Interviewer: The target is the cupin domain of a WbuC-family metalloprotein from Bacteroidales, and the binder is a 63-residue minibinder.

Target: MLLDNEFINSLLDRAKESPRLRQHYDLRNSAADTSQRMLNALLPGTEVAIHRHEETAETVVCLMGKLEEVIYEEVEEGNGQPTFREVSRQLLSPAEGKYGMQIPAGVWHTVHVIEPSVIFEAKDGAYKG

Starting binder: QSAEEVYEFFRDFLEENVGLPDQASGMTAAFLGGAEAERRFLSNFSPSTQRRLREELRRFRAR

Backbone model:
């Protein structure tokens, strides 16, 4: 299977039809795969939950579009709800020569989508038999 | 249900509800691994997301 412009744009078209403004494509071959490999088509306005991967780093490559990886730390304050405080953000945009990044294990993050984008994400699988 | 069917269900649920289909392996492992595995998996998310995922794990186990 070739990940060309036709394929990538088809994922963006499916994301446009989604009420959530996103569409994944799972590159994992079976439950036996020891890695997670996935494409995500993401449109401006989509909301991705703040999360971390405690045991593995994640590699993200932006194939098309423009988005920011937003990095947080968890803040436990007594006067309000426990919240996340933004520490930094990194722009990913192939047109600007910013192709991807490595997110360390245990780092809280999400994405902020600026233009219709497709990213490739890879990390170790969580299941260890 | 096979491990693959469980994975695919959780992948689609995660994409639809929290935008994190790449957490499907972890959610599957949490489902299969009992309370401690579930606690470790859920610790990767905010409290509100933890509540949503815990509820879905409960529903899926009840079948």
């Amino acid at each position: 299977m070739l990940l060309d412009n036709e394929f990538i744009n088809s994922l963006l078209d499916r994301a446009k039809e989604s009420p959530r403004l996103r569409q994944h494509y799972d590159l994992r071959n079976s439950a036996a795969d020891t890695s997670q490999r996935m494409l995500n088509a993401l449109l401006p306005g989509t909301e991705v939950a703040i999360h971390r991967h405690e045991e593995t780093a994640e590699t993200v490559v932006c194939l098309m579009g423009k988005l920011e990886e937003v990095i947080y730390e968890e803040v436990e304050e007594g006067n309000g709800q426990p919240t996340f405080r933004e520490v930094s953000r990194q722009l990913l945009s192939p047109a600007e020569g910013k192709y991807g990044m490595q997110i360390p294990a245990g780092v809280w993050h999400t994405v902020h989508v600026i233009e219709p984008s497709v990213i490739f994400e890879a990390k170790d699988g969580a299941y260890k038999g | 249900q096979s491990a693959e069917e469980v994975y695919e269900f959780f992948r689609d649920f995660l994409e639809e509800n929290v935008g994190l289909p790449d957490q499907a392996s972890g959610m599957t492992a949490a489902f299969l691994g009992g309370a401690e595995a579930e606690r470790r998996f859920l610790s990767n998310f905010s409290p509100s997301t933890q509540r949503r995922l815990r509820e879905e794990l409960r529903r899926f186990r009840a079948r």

What is the site like?

Designer: It spans strands and loops rich in arginine, histidine and acidic residues, with a few nonpolar patches. Every structure and binding effect here comes from computation, not measurement.

Interviewer: Each round mutates the working design, the best binder so far. Is E16R/N44S likely to harm binding?

Designer: Yes, it is predicted to. Binder Glu16 rests on target Arg20 and hydrogen-bonds through its backbone to Arg20 and Arg22. Arg16 hardly reaches either, plausibly through charge repulsion. Binder Ser44 keeps hold of target Arg52 but loses the bond to Glu54, so either mutation could be responsible.

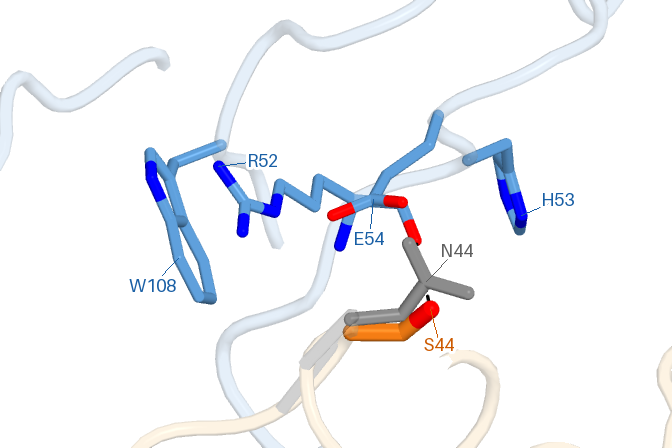
N44S beside target Arg52 and Glu54, with the old side chain gray, the new one orange and target residues blue. Here and below, any dashes link polar atoms that lie close in one sampled model; only those that persist from model to model count as bonds in the text.

Interviewer: Is binding gained or reduced with R11S/E15Q/Q23H/N44Y?

Designer: Greatly reduced, in the prediction, and no reliable pose emerges. Binder Arg11 normally pairs with target Asp26 and lies against His24 and Met38. Serine lacks that reach and charge, though it is only one suspect among four.

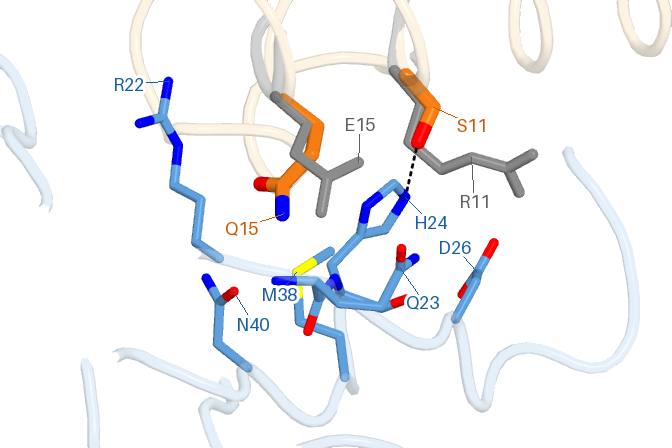
E15Q and R11S with target Arg22, His24, Asp26 and Met38.

Interviewer: Does E15D/V18L weaken or strengthen the association?

Designer: It strengthens the modelled association. The binder's shorter Asp15 gives up contact with target Gln23, keeps His24 and gains a salt bridge to Arg22. Binder Leu18 retains the backbone bond to target Ala49 and now packs against it too. Either gain may matter, and both mutations enter the working design.

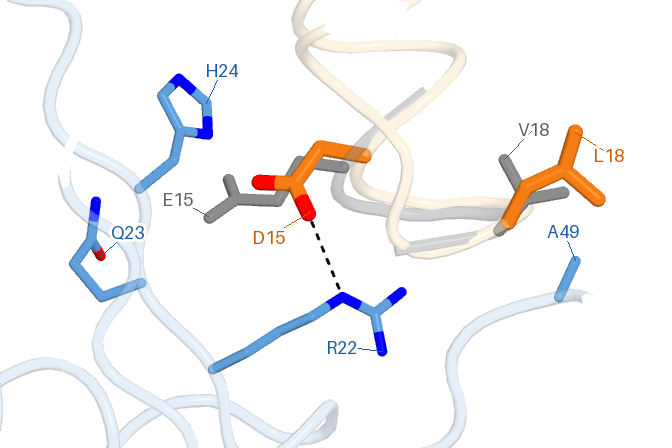
E15D and V18L with target Arg22, His24 and Ala49.

Interviewer: Does Q23F/S25D/F45Y/S46P show enhanced affinity over that design?

Designer: No, predicted affinity is sharply diminished. Binder Gln23 hydrogen-bonds to target His53 and the Arg52 backbone, whereas Phe23 finds no lasting partner. Binder Asp25 trades target Gln36 and Ala126 for Tyr127 and a salt bridge with Arg28. The binder's Tyr45 and Pro46 add packing against target His51 and Ile50, apparently without compensating.

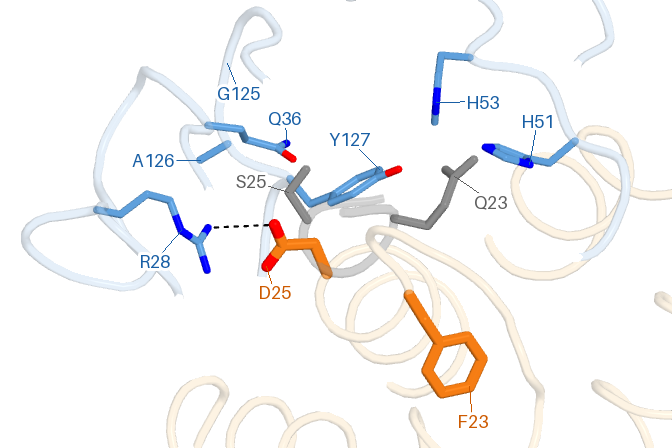
S25D and Q23F with target Arg28, Gln36, His53 and Tyr127.

Interviewer: Predict the outcome of Y7F/Q23M on complex formation.

Designer: It is predicted to be about unaffected. Lacking the hydroxyl, binder Phe7 loses hydrogen bonds to target Arg28 and Gln36 but still leans on Arg28. Binder Met23 exchanges its hydrogen bonds for packing against target His51 and His53, which may offset the losses. Neither mutation is kept.

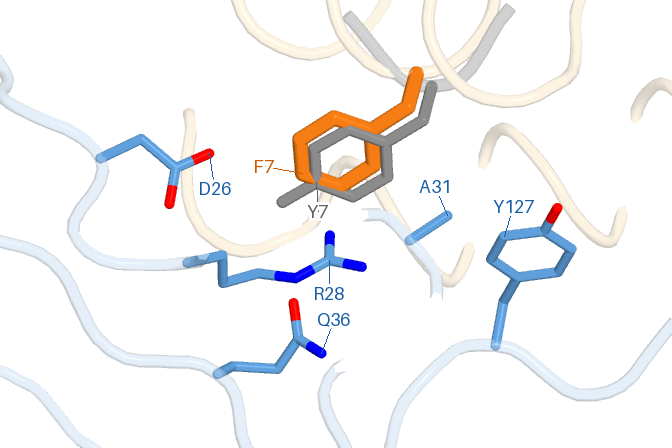
Y7F with target Asp26, Arg28 and Gln36.

Interviewer: In your opinion, does D15E/R52L push affinity up or down?

Designer: Neither direction, the predictions suggest. Binder Glu15 loses a hydrogen bond to target His24 but preserves the Arg22 salt bridge, so either acid seems workable. The binder's own position 52 makes no stable target contact before or after.

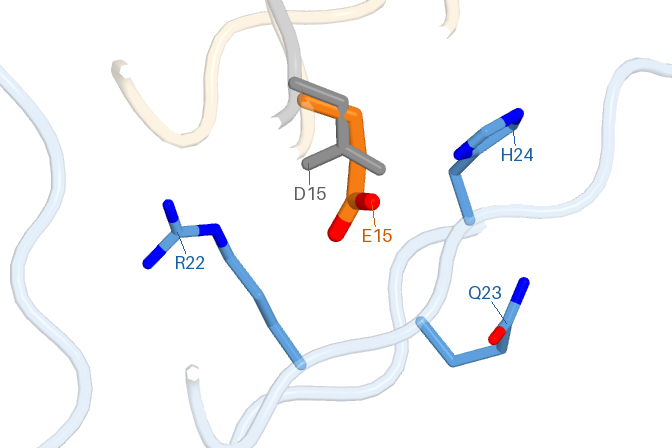
D15E with target Arg22, Gln23 and His24.

Interviewer: Is A3F/G19L likely to be harmful?

Designer: Yes, the computed harm is large. Binder Phe3 newly touches target Ala31 and Ala32, but Leu19 loses glycine's faint contacts and the pose shifts, with binder Tyr7 no longer packing against target Arg28. Glycine permits backbone angles that leucine disfavors, so the loop may need it, though Leu19 isn't tested alone.

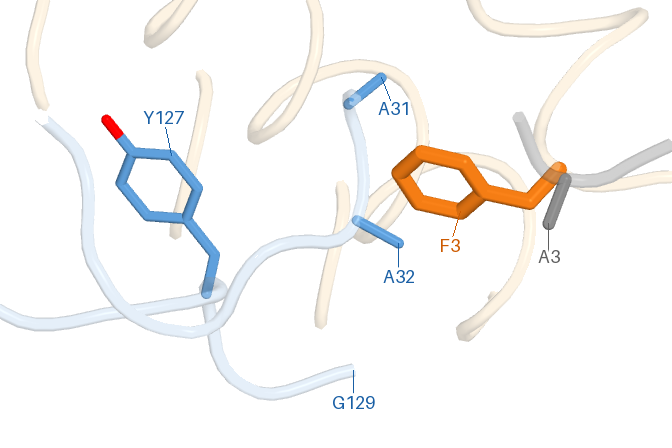
A3F with target Ala31, Ala32 and Tyr127.

Interviewer: Do we gain or lose binding with D12Y/R40S/S43K/N44L?

Designer: We lose predicted binding. Binder Ser40 forfeits arginine's salt bridge to target Glu55, and binder Leu44 replaces a hydrogen bond to target Glu54 with packing. On the binder, Tyr12 settles against target His24 and Lys43 keeps the backbone bond to target Arg52. The added packing may not repay the lost polar contacts.

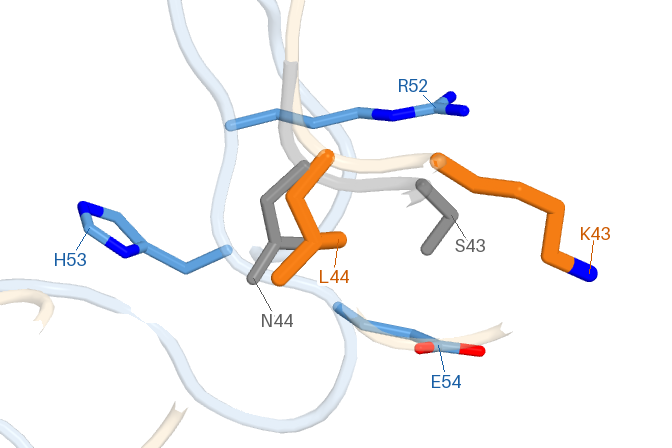
N44L and S43K with target Arg52, His53 and Glu54.

Interviewer: Does D15Q/E16Y loosen or tighten the association?

Designer: It is expected to loosen it. Both binder positions keep their backbone hydrogen bonds, and Gln15 reaches target Asn40, but the salt bridges to target Arg22 and Arg20 vanish. That suggests this arginine pair prefers negative charge opposite it.

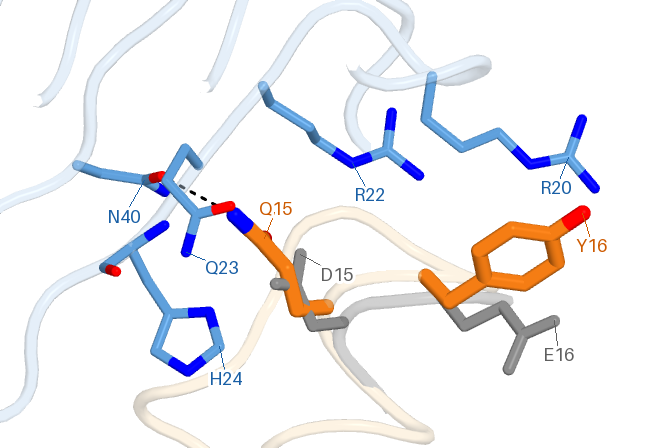
D15Q and E16Y with target Arg20, Arg22 and Asn40.

Interviewer: Is affinity enhanced in A3F/E16Q/D22H/P47N?

Designer: No, computed affinity is comparable. Binder His22 removes an acid from beside target Glu58 and Glu121 and bonds to His51 and His53, while binder Gln16 loses the salt bridge to target Arg20. These effects may cancel. Binder Asn47 still touches target Pro82. Phe3 is tolerated on the binder here, pointing to G19L as the earlier problem.

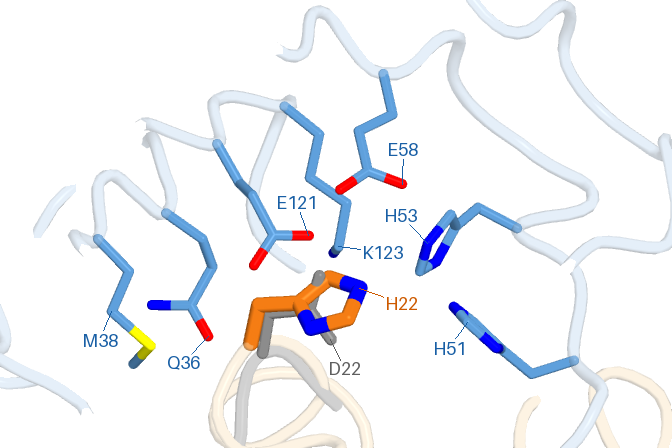
D22H with target His51, His53, Glu58 and Glu121.

Interviewer: What do you predict for complex formation with F45N/P47N?

Designer: Little change is predicted. Binder position 45 only grazes target Trp108 with either side chain, and binder Asn47 takes over proline's contact with target Pro82. Elsewhere, binder Gln23 loses its hydrogen bonds without evident cost.

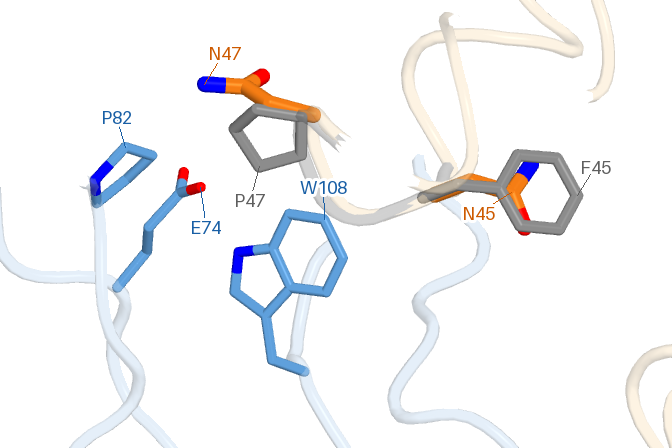
P47N and F45N with target Pro82 and Trp108.

Interviewer: Would you say A3Q/Y7F/D15P/S25Q moves affinity up or down?

Designer: Far down, by prediction, with no trustworthy pose to inspect. Proline at binder position 15 removes the acid facing target Arg22 and could distort the first helix. That is an inference, since three other mutations accompany it.

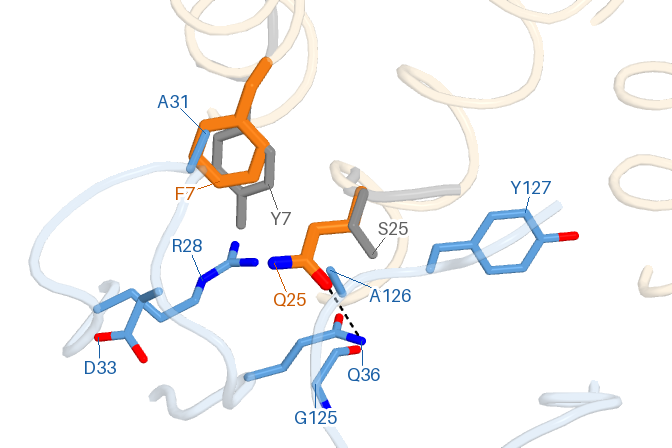
S25Q and Y7F with target Arg28, Gln36 and Ala126.

Interviewer: Is Q23S/S25F likely to hurt binding?

Designer: No, it is predicted to be neutral. Binder Ser23 only brushes target His53, losing glutamine's hydrogen bonds. Binder Phe25 lies against target Arg28 and Gln36, where serine touches Gln36 and Ala126. The extra bulk may balance the loss.

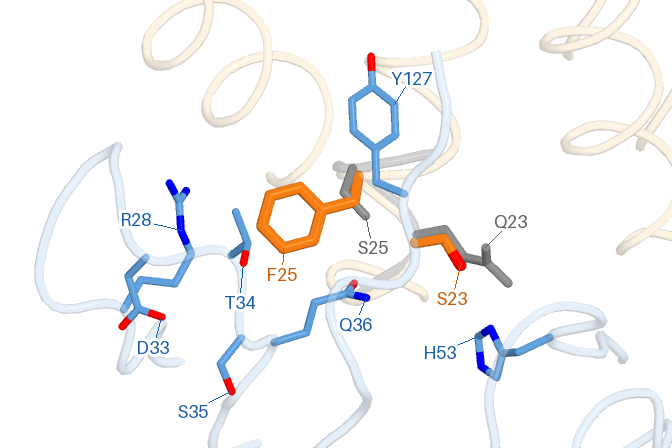
S25F and Q23S with target Arg28, Gln36 and His53.

Interviewer: Is binding gained or reduced with E16N/N44D?

Designer: Neither; modelled binding is about unchanged. Binder Asn16 loses the salt bridge to target Arg20, which again looks dispensable while binder Asp15 remains. Binder Asp44 comes near the like-charged target Glu54, yet preserves the bond to its backbone and adds packing against target His53.

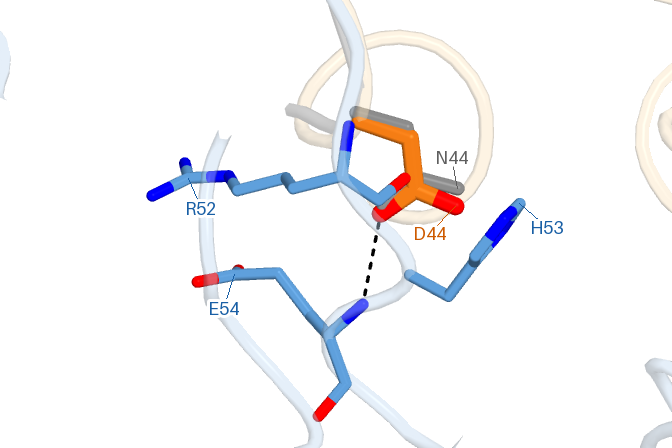
N44D with target Arg52, His53 and Glu54.

Interviewer: Does D15E/S25F/M27L/L32A weaken or strengthen the association?

Designer: It weakens the predicted association, and the contacts don't readily explain why. Binder Glu15 pairs with target Arg20 and Arg22, while binder Phe25 covers target Thr34, Gln36 and Gly125. Both mutations are tolerated in earlier rounds. Binder positions 27 and 32 have no persistent target contact, so their mutations might disturb the binder's own fold.

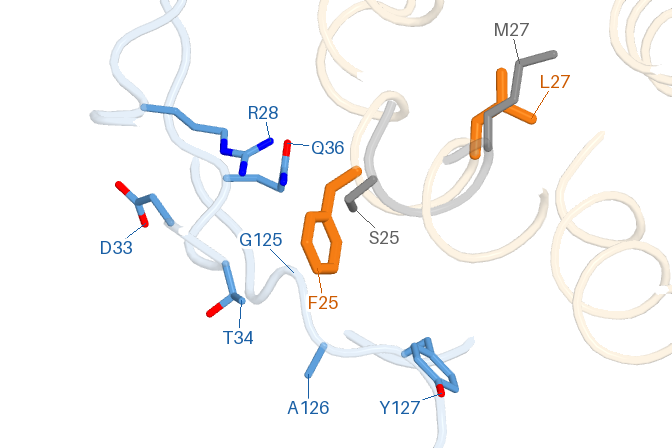
S25F and M27L with target Thr34, Gln36 and Gly125.

Interviewer: Does E4Q/D15R/E16L/P47R improve on the working design's affinity?

Designer: No, expected affinity falls steeply. The binder's Arg15 and Leu16 lose the salt bridges to target Arg22 and Arg20. Its Gln4 scarcely meets target Ala31, while its Arg47 stays on target Pro82. Removing three acids and adding two arginines probably suits this arginine-rich surface poorly.

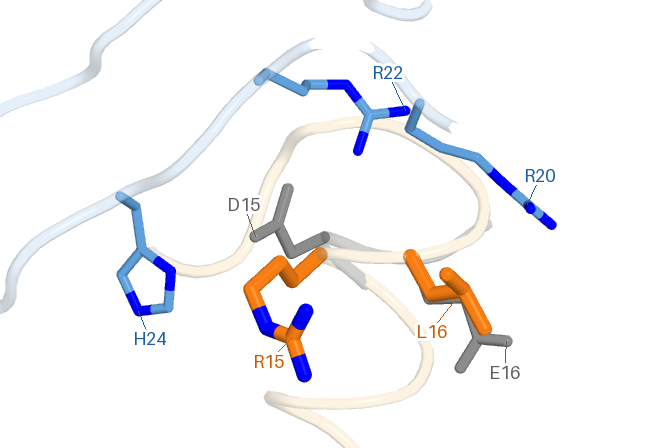
D15R and E16L with target Arg20, Arg22 and His24.

Interviewer: Predict how D22S/Q23E/S25L/R40K affects complex formation.

Designer: Complex formation is predicted to be favored. Binder Ser22 hydrogen-bonds to target Glu121, where aspartate faces like charges. Binder Glu23 lets go of target Arg52, keeps His53 and gains a salt bridge to Lys123, so the negative charge seems better placed. Binder Leu25 spreads across target Arg28, Thr34, Ser35 and Gln36, and binder Lys40 maintains the bridge to target Glu55. All four join the working design, with no way to divide the credit.

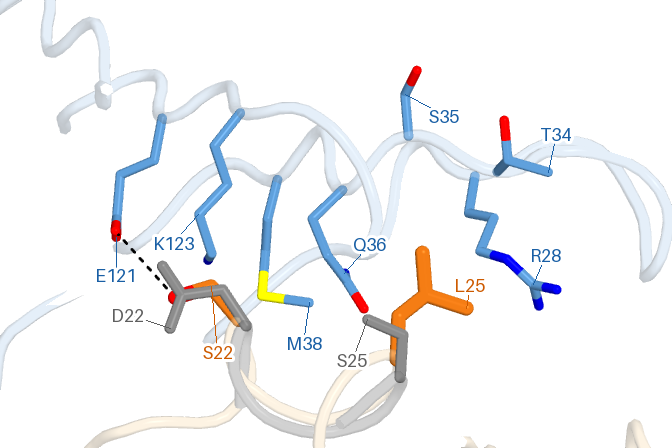
S25L and D22S with target Arg28, Gln36, Glu121 and Lys123.

Interviewer: What's your view on R11D/L20V/N44S/P47S: affinity up or down?

Designer: Down a long way, as modelled. Binder Asp11 keeps target His24 but loses Met38 and the Asp26 salt bridge, as an acid cannot replace arginine's charge. The binder's smaller Val20, Ser44 and Ser47 withdraw from target Val48, Glu54 and Pro82, respectively. Any of these losses could contribute.

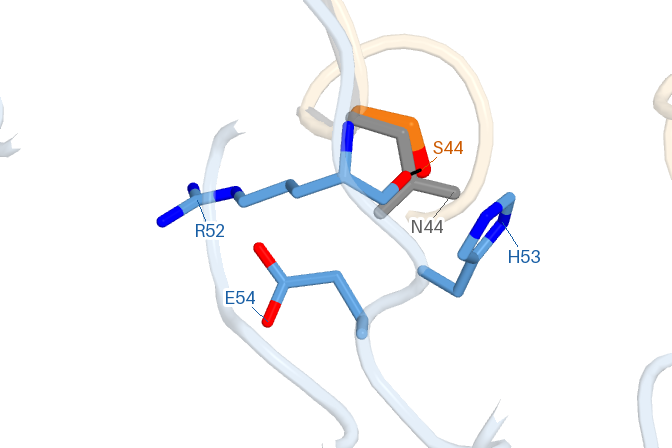
N44S with target Arg52, His53 and Glu54.

Interviewer: Is L20R/P21I likely to be harmful to binding?

Designer: Yes, severely so in the prediction, which yields no dependable pose. In the working design, Leu20 nestles against target Val48 and His51, and Pro21 against target His24 and Met38. Adding charge and removing proline's constraint may spoil the loop's fit.

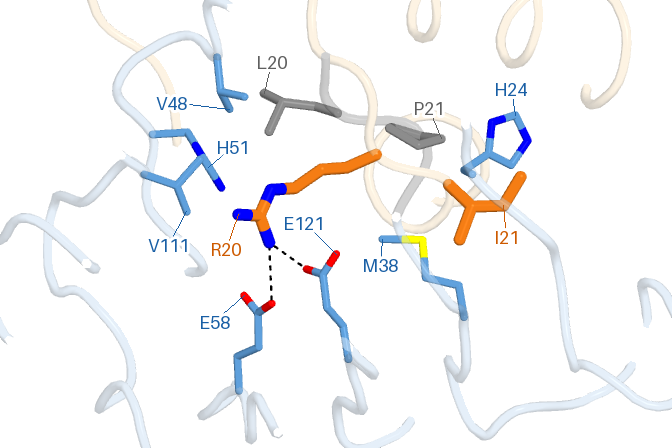
L20R and P21I with target His24, Met38, Val48 and His51.

Interviewer: Which design comes out best overall?

Designer: The one carrying E15D/V18L/D22S/Q23E/S25L/R40K. It is predicted to bind better than the start, with a confidently modelled interface.

Final binder: QSAEEVYEFFRDFLDENLGLPSEALGMTAAFLGGAEAERKFLSNFSPSTQRRLREELRRFRAR

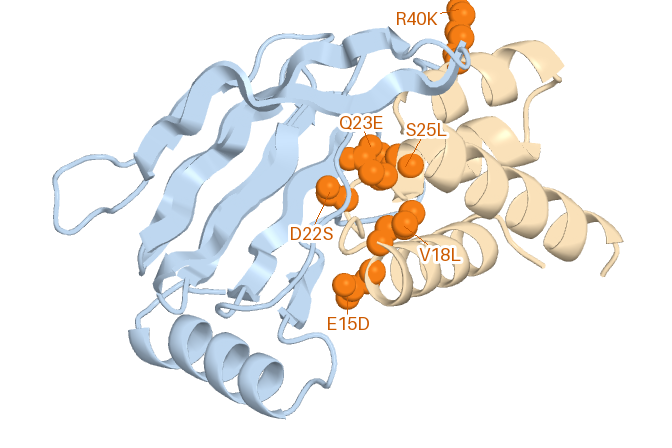
The final complex, with the target pale blue, the binder pale orange and side chains that differ from the start as orange spheres.

Interviewer: What does this target want from a binder?

Designer: Along the binder's first helix, the predictions favor an aromatic ring at 7 against target Arg28, arginine at 11 for target Asp26, an acid at 15 for target Arg22, and leucine at 18 against target Ala49.

In the following loop, they favor keeping Gly19, Leu20 and Pro21, with a small neutral hydrogen-bond donor at 22 for target Glu121 and an acid at 23 for target Lys123. Further along, they favor leucine at 25 over target Gln36, a positive charge at 40 for target Glu55, and asparagine or aspartate at 44 for the backbone of target Glu54.

Designs fare worse in the predictions when they replace binder Arg11, lose the acid at 15, put arginine at 15 or 16, or alter positions 19 to 21. Because the mutations come in groups, each of these preferences remains an inference.